A minibinder against a bacterial tRNA methyltransferase

The target is bacterial tRNA (cytidine(34)-2'-O)-methyltransferase, an enzyme that methylates the ribose at the wobble position of certain tRNAs. The site considered here consists mostly of loops, where leucines, prolines and an isoleucine offer a nonpolar surface among charged side chains and exposed backbone groups.

Target sequence: MNIDAPLLRLALYQPDIPQNVGAAIRLCACLDLGLDVIEPCGFPWDERKVRGAAMDYFDKLSPVRHSSWNTFRETYRDKGRVLLLTTQSDLSYSRMRFLPGDILLTGRESAGVPESVHDAADMRIGIPMAAGLRSLNVINAAAMVLGEALRQTRWNITPGSDKKQGSVLKAKDADP

Starting sequence of the 63-residue binder: SLEELMEKIEKKFGRQQFDFIYAKAKEYAEKNGKSLEEVFKVAEKISEKAGILSVLKFLIPDI

Computed backbone of the complex, before any changes:
């Protein structure tokens, strides 16, 4: 059924800019991550426009589209934490413990997320920034956070289902 | 058997999440003086009624 379920996911809350959706598609396809879009978008969803922005990567990964925040939350109930990336948090992503199933949620480029979504997220995390500078592009920020999450949950993990380690699981070795 | 328990969990959560579960189950077993099969028996039972977060809370108590 879901044998190849993504380790982690990126979710875009009502994105305003097709180019950022395209960048997210490329990012998630390259890193083998899930991608969700929570509608409505701030532009008319047109497969040609999104495909144009995502280029060849659209054929590798199509976003899961959710009609609403509530539909998105129900889809992933008990499947992962929702981690809101926000400038309103004092918790640096670098101090965060990431887990399989985690969903990084980014807000609208111009307006973030409504207070109800902000408060409903399981955690709120941020990126420490130099004083006096404006915020990062939302997808660049997501990539920094997902890189750390992958370091913790994939790149430092030895595959347990690899049959090359099957000799450790032989019957005579499995039950001393 | 351990293999059957592992296959059930991998089927439910997928290979990538399973690899993380396996690593944490091995750490838990070593820390608590239990066999990997004993740990996976509990993890699989949790997984029948709940999702990845519940399994991980068993394996990693400080989350």
């Amino acid at each position: 059924m879901n044998i190849d379920a993504p380790l982690l996911r990126l979710a875009l809350y009502q994105p305003d800019i097709p180019q950022n959706v395209g960048a997210a598609i490329r990012l998630c396809a390259c890193l083998d991550l899930g991608l969700d879009v929570i509608e409505p978008c701030g532009f008319p969803w047109d497969e040609r426009k999104v495909r144009g922005a995502a280029m060849d990567y659209f054929d590798k990964l199509s976003p899961v589209r959710h009609s609403s925040w509530n539909t998105f939350r129900e889809t992933y109930r008990d499947k992962g934490r929702v981690l809101l990336l926000t400038t309103q948090s004092d918790l640096s992503y670098s101090r965060m413990r990431f887990l399989p199933g985690d969903i990084l949620l980014t807000g609208r480029e111009s307006a973030g997320v409504p207070e109800s979504v902000h408060d409903a997220a399981d955690m709120r995390i941020g990126i420490p920034m130099a004083a006096g500078l404006r915020s990062l592009n939302v997808i660049n920020a997501a990539a920094m956070v997902l890189g750390e999450a992958l370091r913790q949950t994939r790149w430092n993990i030895t595959p347990g289902s690899d049959k090359k380690q099957g000799s450790v699981l032989k019957a005579k070795d499995a039950d001393p | 058997s351990l293999e059957e328990l592992m296959e059930k969990i991998e089927k439910k959560f997928g290979r990538q999440q399973f690899d993380f579960i396996y690593a944490k189950a091995k750490e838990y077993a070593e820390k608590n003086g239990k066999s990997l099969e004993e740990v996976f028996k509990v993890a699989e039972k949790i997984s029948e009624k709940a999702g990845i977060l519940s399994v991980l809370k068993f394996l990693i108590p400080d989350i």

All structures and rankings here come from computational prediction, and none rests on a measurement of structure or affinity.

In the starting model, the binder's second helix sets Gln16 and Gln17 against target Leu7, and Phe20 among target Leu99, Pro100, Thr153 and Ile157. Its fourth helix brings Ile52 and Leu56 to target Pro100, and Leu53 to target Gly80 and Arg81. The binder's tail lies beside target Arg97. Each mutant is compared with the parent sequence, meaning the best design so far, and its mutations are carried forward only if it ranks higher.

Changing Phe20 to Tyr, in the second helix, makes the design rank lower. The new ring still rests against target Pro100, Thr153 and Ile157 but loses Leu99, while binder Leu53 gains contact with target Asp78. A hydroxyl may be awkward to accommodate among these largely nonpolar neighbours, at least in the context of the starting sequence.

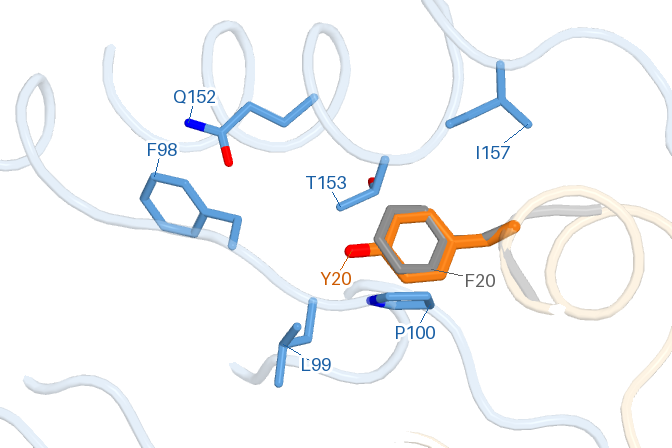
Binder Phe20 to Tyr near target Leu99, Pro100, Thr153 and Ile157, with the old side chain gray, the new one orange and target residues blue. Here and below, any dashes link polar atoms that lie close in one sampled model; the discussion ignores those that don't recur across predictions.

With Tyr28 to Lys, the ranking is essentially unchanged. This position lies farther along the second helix, and neither side chain keeps up a contact with the target, which probably explains why an aromatic ring can give way to a positive charge with so little effect.

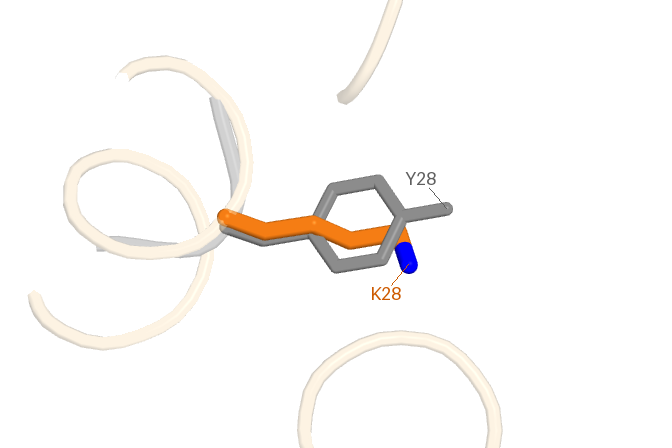
Binder Tyr28 to Lys, with no target residue near enough to be drawn.

The mutant combining Gln16 to Tyr and Gln17 to Thr ranks higher and becomes the parent sequence. Binder Gln16 hydrogen-bonds to target Asp32 and Arg154; the tyrosine keeps the bond to Asp32 and lies against Leu7, Asp32 and Arg154. Binder Thr17 gives up target Leu7 but preserves the contact with Pro100 and a hydrogen bond to the Pro6 backbone. The broad ring might help, as might a shorter side chain that loses less freedom in making the same bond. This pair alone cannot separate the two.

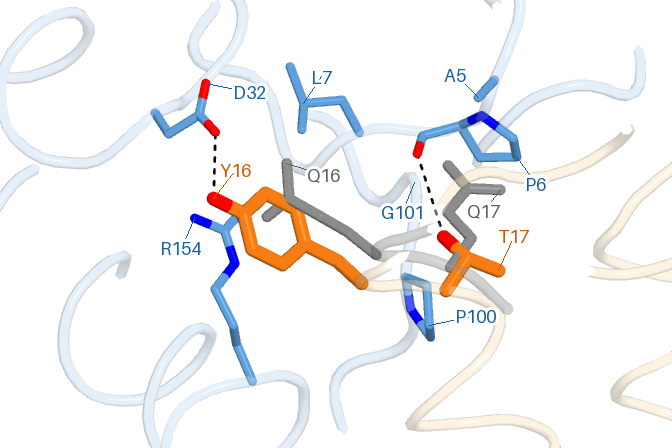
Binder Gln16 to Tyr and Gln17 to Thr, with target Pro6, Leu7, Asp32, Pro100 and Arg154.

Ala50 to Lys, in the loop before the fourth helix, ranks level with the parent sequence. The alanine has no lasting target contact, and the lysine only grazes target Asp78. The backbones of binder Gly51, Leu53 and Ser54 gain hydrogen bonds to that aspartate, but these bring no evident advantage.

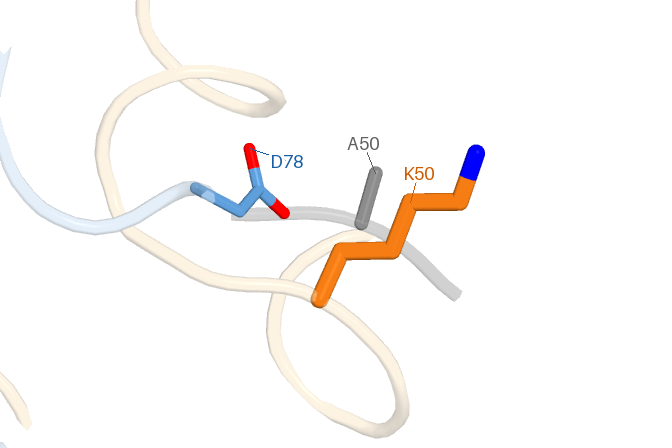
Binder Ala50 to Lys beside target Asp78.

When Glu10 to His is paired with Ile52 to Glu, the mutant ranks far lower. In the current parent sequence, Ile52 sits against target Pro6 and Lys79. The glutamate merely brushes Asp78 and Lys79, and binder Leu53 loses target Gly80. In the first helix, His10 lacks the faint contacts of Glu10 with target Ser161 and Lys164, and elsewhere binder Lys26 approaches the similarly charged target Lys163. Replacing a hydrophobic side chain with a carboxylate near Asp78 is a plausible cause, though the histidine may share the blame.

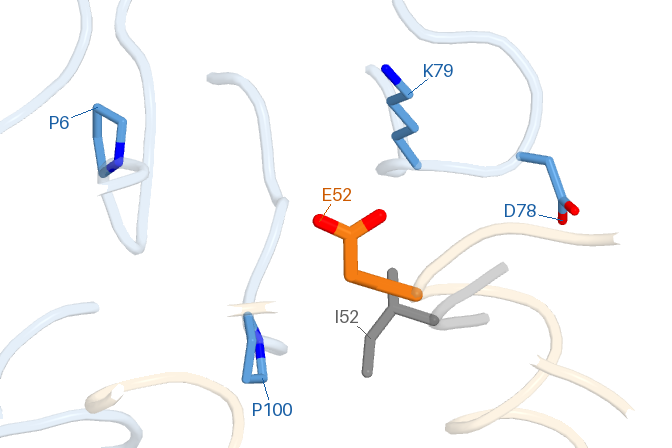
Binder Ile52 to Glu among target Pro6, Asp78, Lys79 and Pro100.

Ala23 to Val together with Ile52 to Met leaves the ranking about where it was. The methionine reaches target Pro6 and Pro100, and the binder backbone from Gly51 to Ser54 gains hydrogen bonds to target Asp78. On the second helix, however, the close fit of Ala23 against target Ile157 becomes a glancing contact with Ile157 and Thr158. A gain may be cancelling a loss, or both mutations may be nearly neutral.

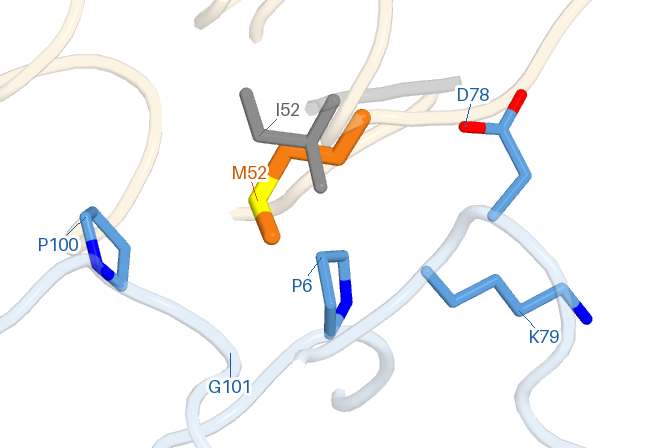
Binder Ile52 to Met with target Pro6, Asp78, Lys79 and Pro100.

The Ile60 to Phe mutant ranks lower. From its place in the binder's tail, the isoleucine only skims target Arg97 and Leu99, whereas the phenylalanine presses against both. The contacts do not explain the decline, and they show that a fuller contact need not make a better design.

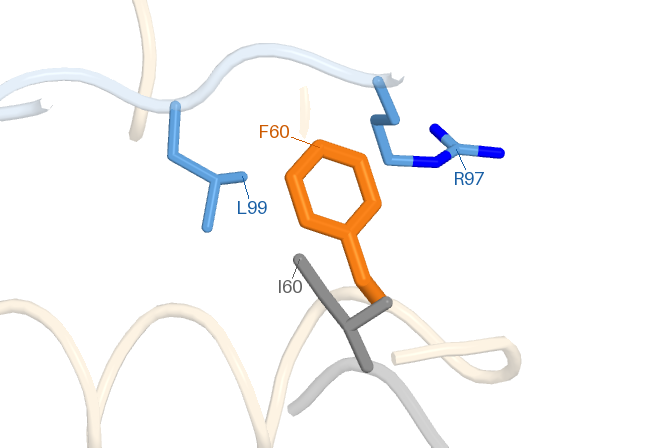
Binder Ile60 to Phe next to target Arg97 and Leu99.

Reverting Tyr16 to Gln makes no appreciable difference to the ranking. The glutamine lies against target Leu7 and Arg154 and hydrogen-bonds to Asp32 and Arg154, apparently a fair substitute for the ring. Because this mutant differs from the starting binder only by Thr17, the threonine appears sufficient for most of the earlier gain. The parent sequence keeps Tyr16.

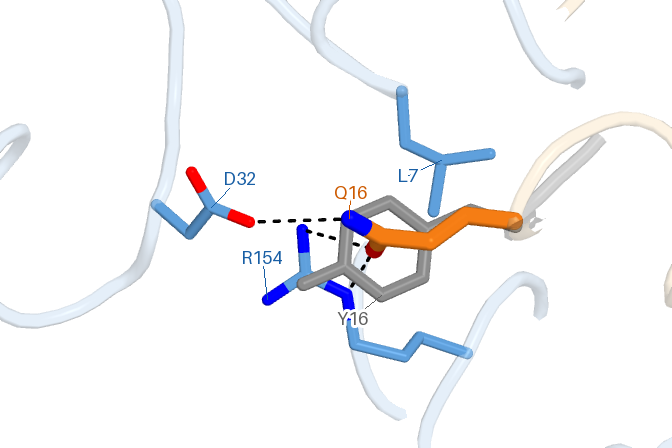
Binder Tyr16 to Gln with target Leu7, Asp32 and Arg154.

A mutant carrying Glu10 to Lys and Asp19 to Asn ranks on a par with the parent sequence. Binder residue 10 remains peripheral, just reaching target Ser161. On the second helix, Asn19 reproduces the aspartate's contact with target Pro159 and its hydrogen bond to the Gly160 backbone, suggesting that this interaction does not require a negative charge.

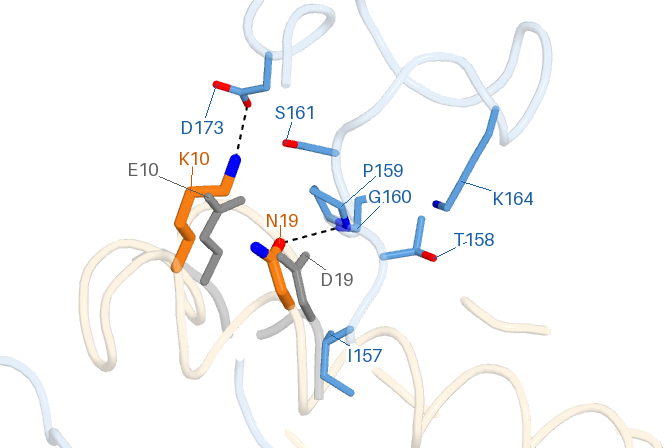
Binder Asp19 to Asn and Glu10 to Lys, with target Pro159, Gly160, Ser161 and Lys164.

At the binder's C-terminus, Ile63 to Leu yields much the same ranking. The leucine keeps the contact with target Leu99 and lets go of Arg97, so the latter contact seems to contribute little from this position.

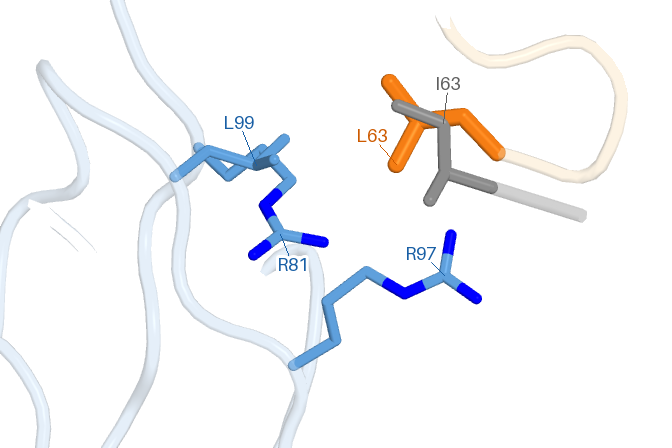
Binder Ile63 to Leu near target Arg81, Arg97 and Leu99.

With Tyr16 to Val and Phe18 to Trp, both in the second helix, the design ranks much lower. The valine loses target Leu7 and Asp32 and scarcely reaches Arg154, while the tryptophan fails to maintain the contacts of Phe18 with target Gly160 and Ser161. The binder changes position, separating its Leu53 from target Gly80 and its Leu56 from target Leu99. Valine lacks the reach and hydrogen-bonding group that tyrosine and glutamine both offer, a likely liability, but the bulky tryptophan could also be responsible.

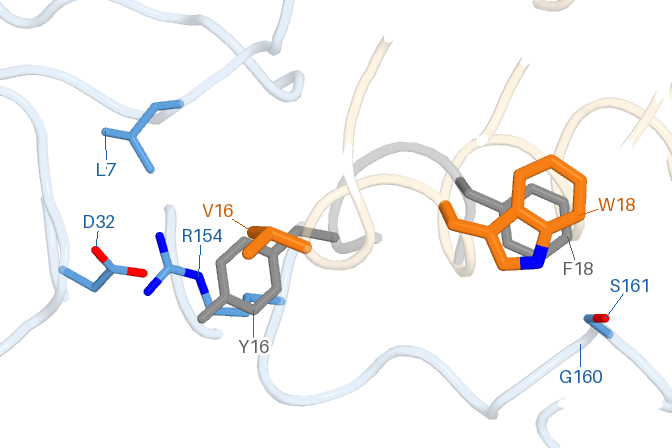
Binder Tyr16 to Val and Phe18 to Trp, with target Leu7, Asp32, Arg154, Gly160 and Ser161.

Asp62 to Trp, in the tail, ranks neither clearly higher nor lower. A salt bridge to target Arg97 is replaced by an indole ring lying against the same arginine, and the backbones of binder Gly51, Ile52 and Leu53 gain hydrogen bonds to target Asp78. Arginine pairs well with both carboxylates and aromatic rings, so this may be an even exchange.

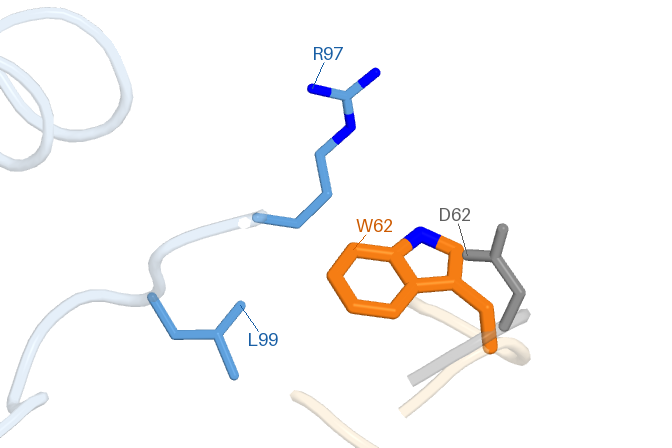
Binder Asp62 to Trp beside target Arg97 and Leu99.

Mutating Ile60 to Trp gives a design that ranks lower. Like phenylalanine, tryptophan turns a light touch on target Arg97 and Leu99 into close contact. That both rings fare poorly suggests a cost to aromatic bulk at this point in the tail, although the contacts do not reveal its source.

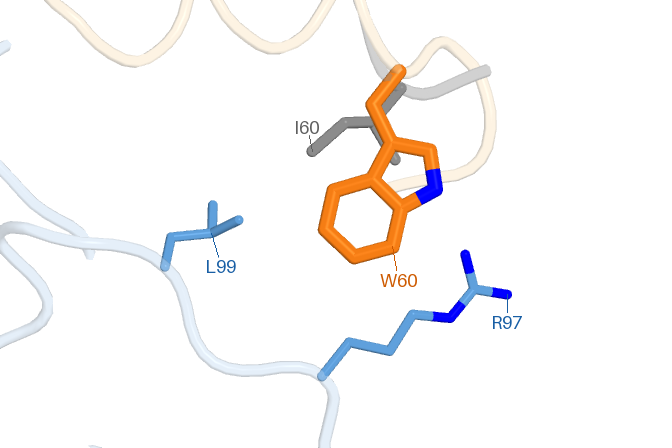
Binder Ile60 to Trp with target Arg97 and Leu99.

Glu10 to Arg combined with Phe20 to Tyr ranks higher, and both mutations enter the parent sequence. Arg10 has no persistent target contact, and Tyr20 again meets target Pro100, Thr153 and Ile157 without Leu99. Elsewhere, binder Arg15 gains a salt bridge to target Asp32, while binder Leu53 loses target Gly80. The same tyrosine, with the same partners, ranks lower in the starting sequence, so its contacts cannot explain the reversal. Arg10 may act indirectly, or Tyr16 and Thr17 may alter how the ring is accommodated; neither new mutation can be credited alone.

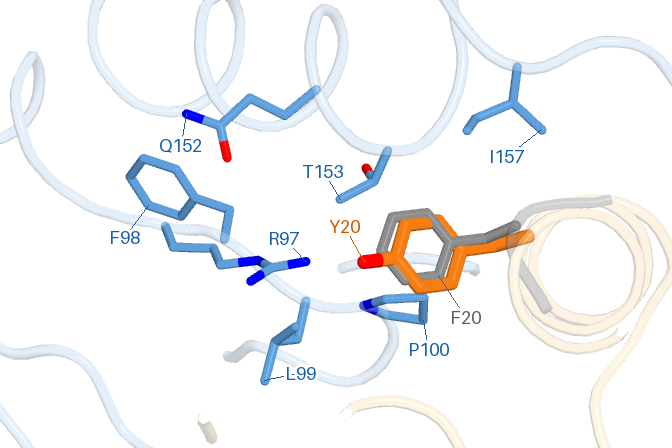
Binder Phe20 to Tyr among target Arg97, Leu99, Pro100, Thr153 and Ile157.

The Ile52 to Leu mutant ranks higher and takes over as the parent sequence. Here the isoleucine rests only on target Lys79, whereas the leucine also reaches Pro100. Binder Leu52 and Leu53 both form backbone-to-backbone hydrogen bonds with target Asp78, and Leu53 settles against that residue. On the second helix, Tyr16 gains a hydrogen bond to target Arg154 as Phe18 loses target Gly160. Moving the side-chain branch one carbon away from the backbone may let the fourth helix seat more comfortably. Similar bonds to Asp78 appear in mutants with unchanged rankings, so they are unlikely to be the whole explanation.

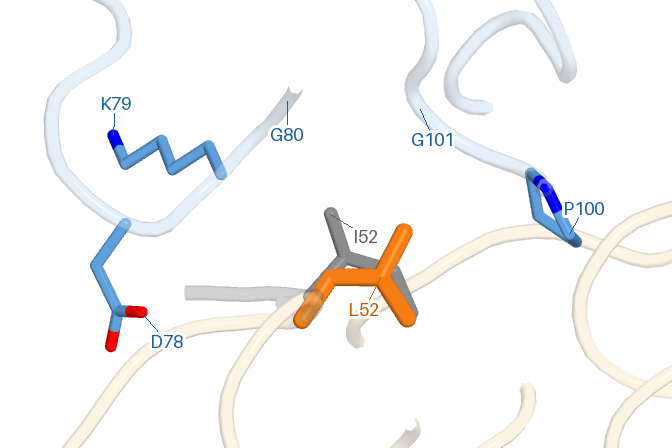
Binder Ile52 to Leu with target Asp78, Lys79, Gly80 and Pro100.

Changing the adjacent Leu53 to Arg produces a mutant that ranks far lower. The leucine nestles along the target loop from Asp78 to Arg81, but the arginine makes only marginal contact with Asp78 and Asp122. The binder moves, and although its Ala23 gains target Ile157, hydrogen bonds are lost from Gly51 and Leu52 to target Asp78 and from Tyr16 to target Arg154. A long cationic side chain is probably ill suited to a snug position beside target Lys79 and Arg81.

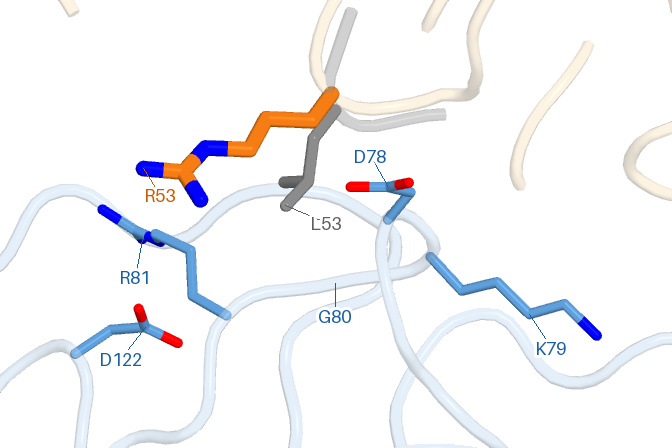
Binder Leu53 to Arg near target Asp78, Lys79, Gly80, Arg81 and Asp122.

Introducing Leu52 to Tyr and Leu53 to Phe together makes the design rank much lower. Both residues leave the target's Asp78 loop: Tyr52 goes to target Pro6 and Gly101, bonding to the glycine backbone, and Phe53 goes to target Leu99. The displaced binder picks up contacts with target Asn2 and Pro6 but forfeits hydrogen bonds to Asp78 and Arg154. One or both rings may be too large for the space the leucines occupy.

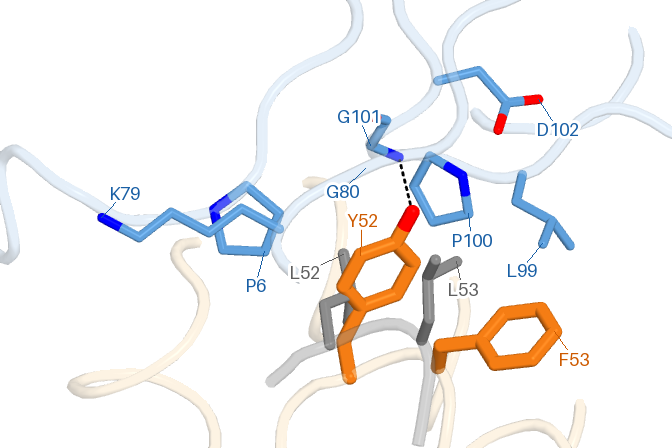
Binder Leu52 to Tyr and Leu53 to Phe, with target Pro6, Lys79, Leu99, Pro100 and Gly101.

The best design overall carries Glu10 to Arg, Gln16 to Tyr, Gln17 to Thr, Phe20 to Tyr and Ile52 to Leu. It ranks far higher than the starting binder, and its interface is predicted with confidence.

Final sequence: SLEELMEKIRKKFGRYTFDYIYAKAKEYAEKNGKSLEEVFKVAEKISEKAGLLSVLKFLIPDI

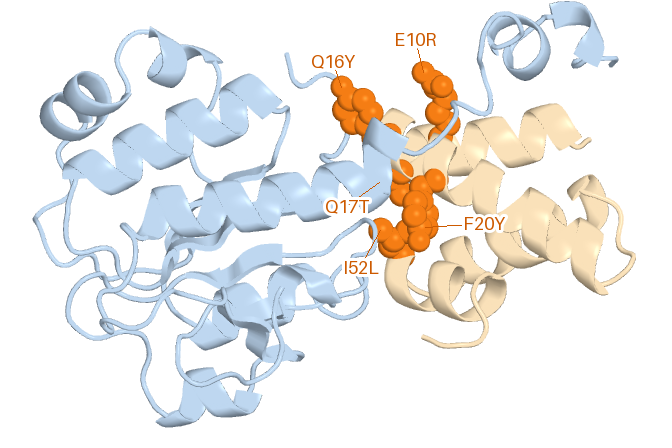
The whole final complex, with the target pale blue, the binder pale orange and the side chains that differ from the start as orange spheres.

Against this target, the predictions favor a binder anchored by its second and fourth helices. On the second, position 16 suits a long hydrogen-bonding side chain, tyrosine or glutamine, that reaches target Leu7, Asp32 and Arg154. Position 17 suits a compact threonine against target Pro100. Position 20 presents an aromatic ring to target Pro100, Thr153 and Ile157, with tyrosine favored only in the company of other mutations. Around these, binder Arg15 pairs with target Asp32, and either aspartate or asparagine serves at position 19. On the fourth helix, the predictions favor leucines at 52 and 53, fitted against the target loop from Asp78 to Arg81 with their backbones bonded to Asp78.

Binder positions 28, 50, 62 and 63 tolerate the substitutions tried, without predicted benefit. The predictions disfavor arginine at 53 and aromatic rings at 60. On the less direct evidence of double mutants, they also argue against glutamate at 52, paired aromatics at 52 and 53, and valine at 16 combined with tryptophan at 18.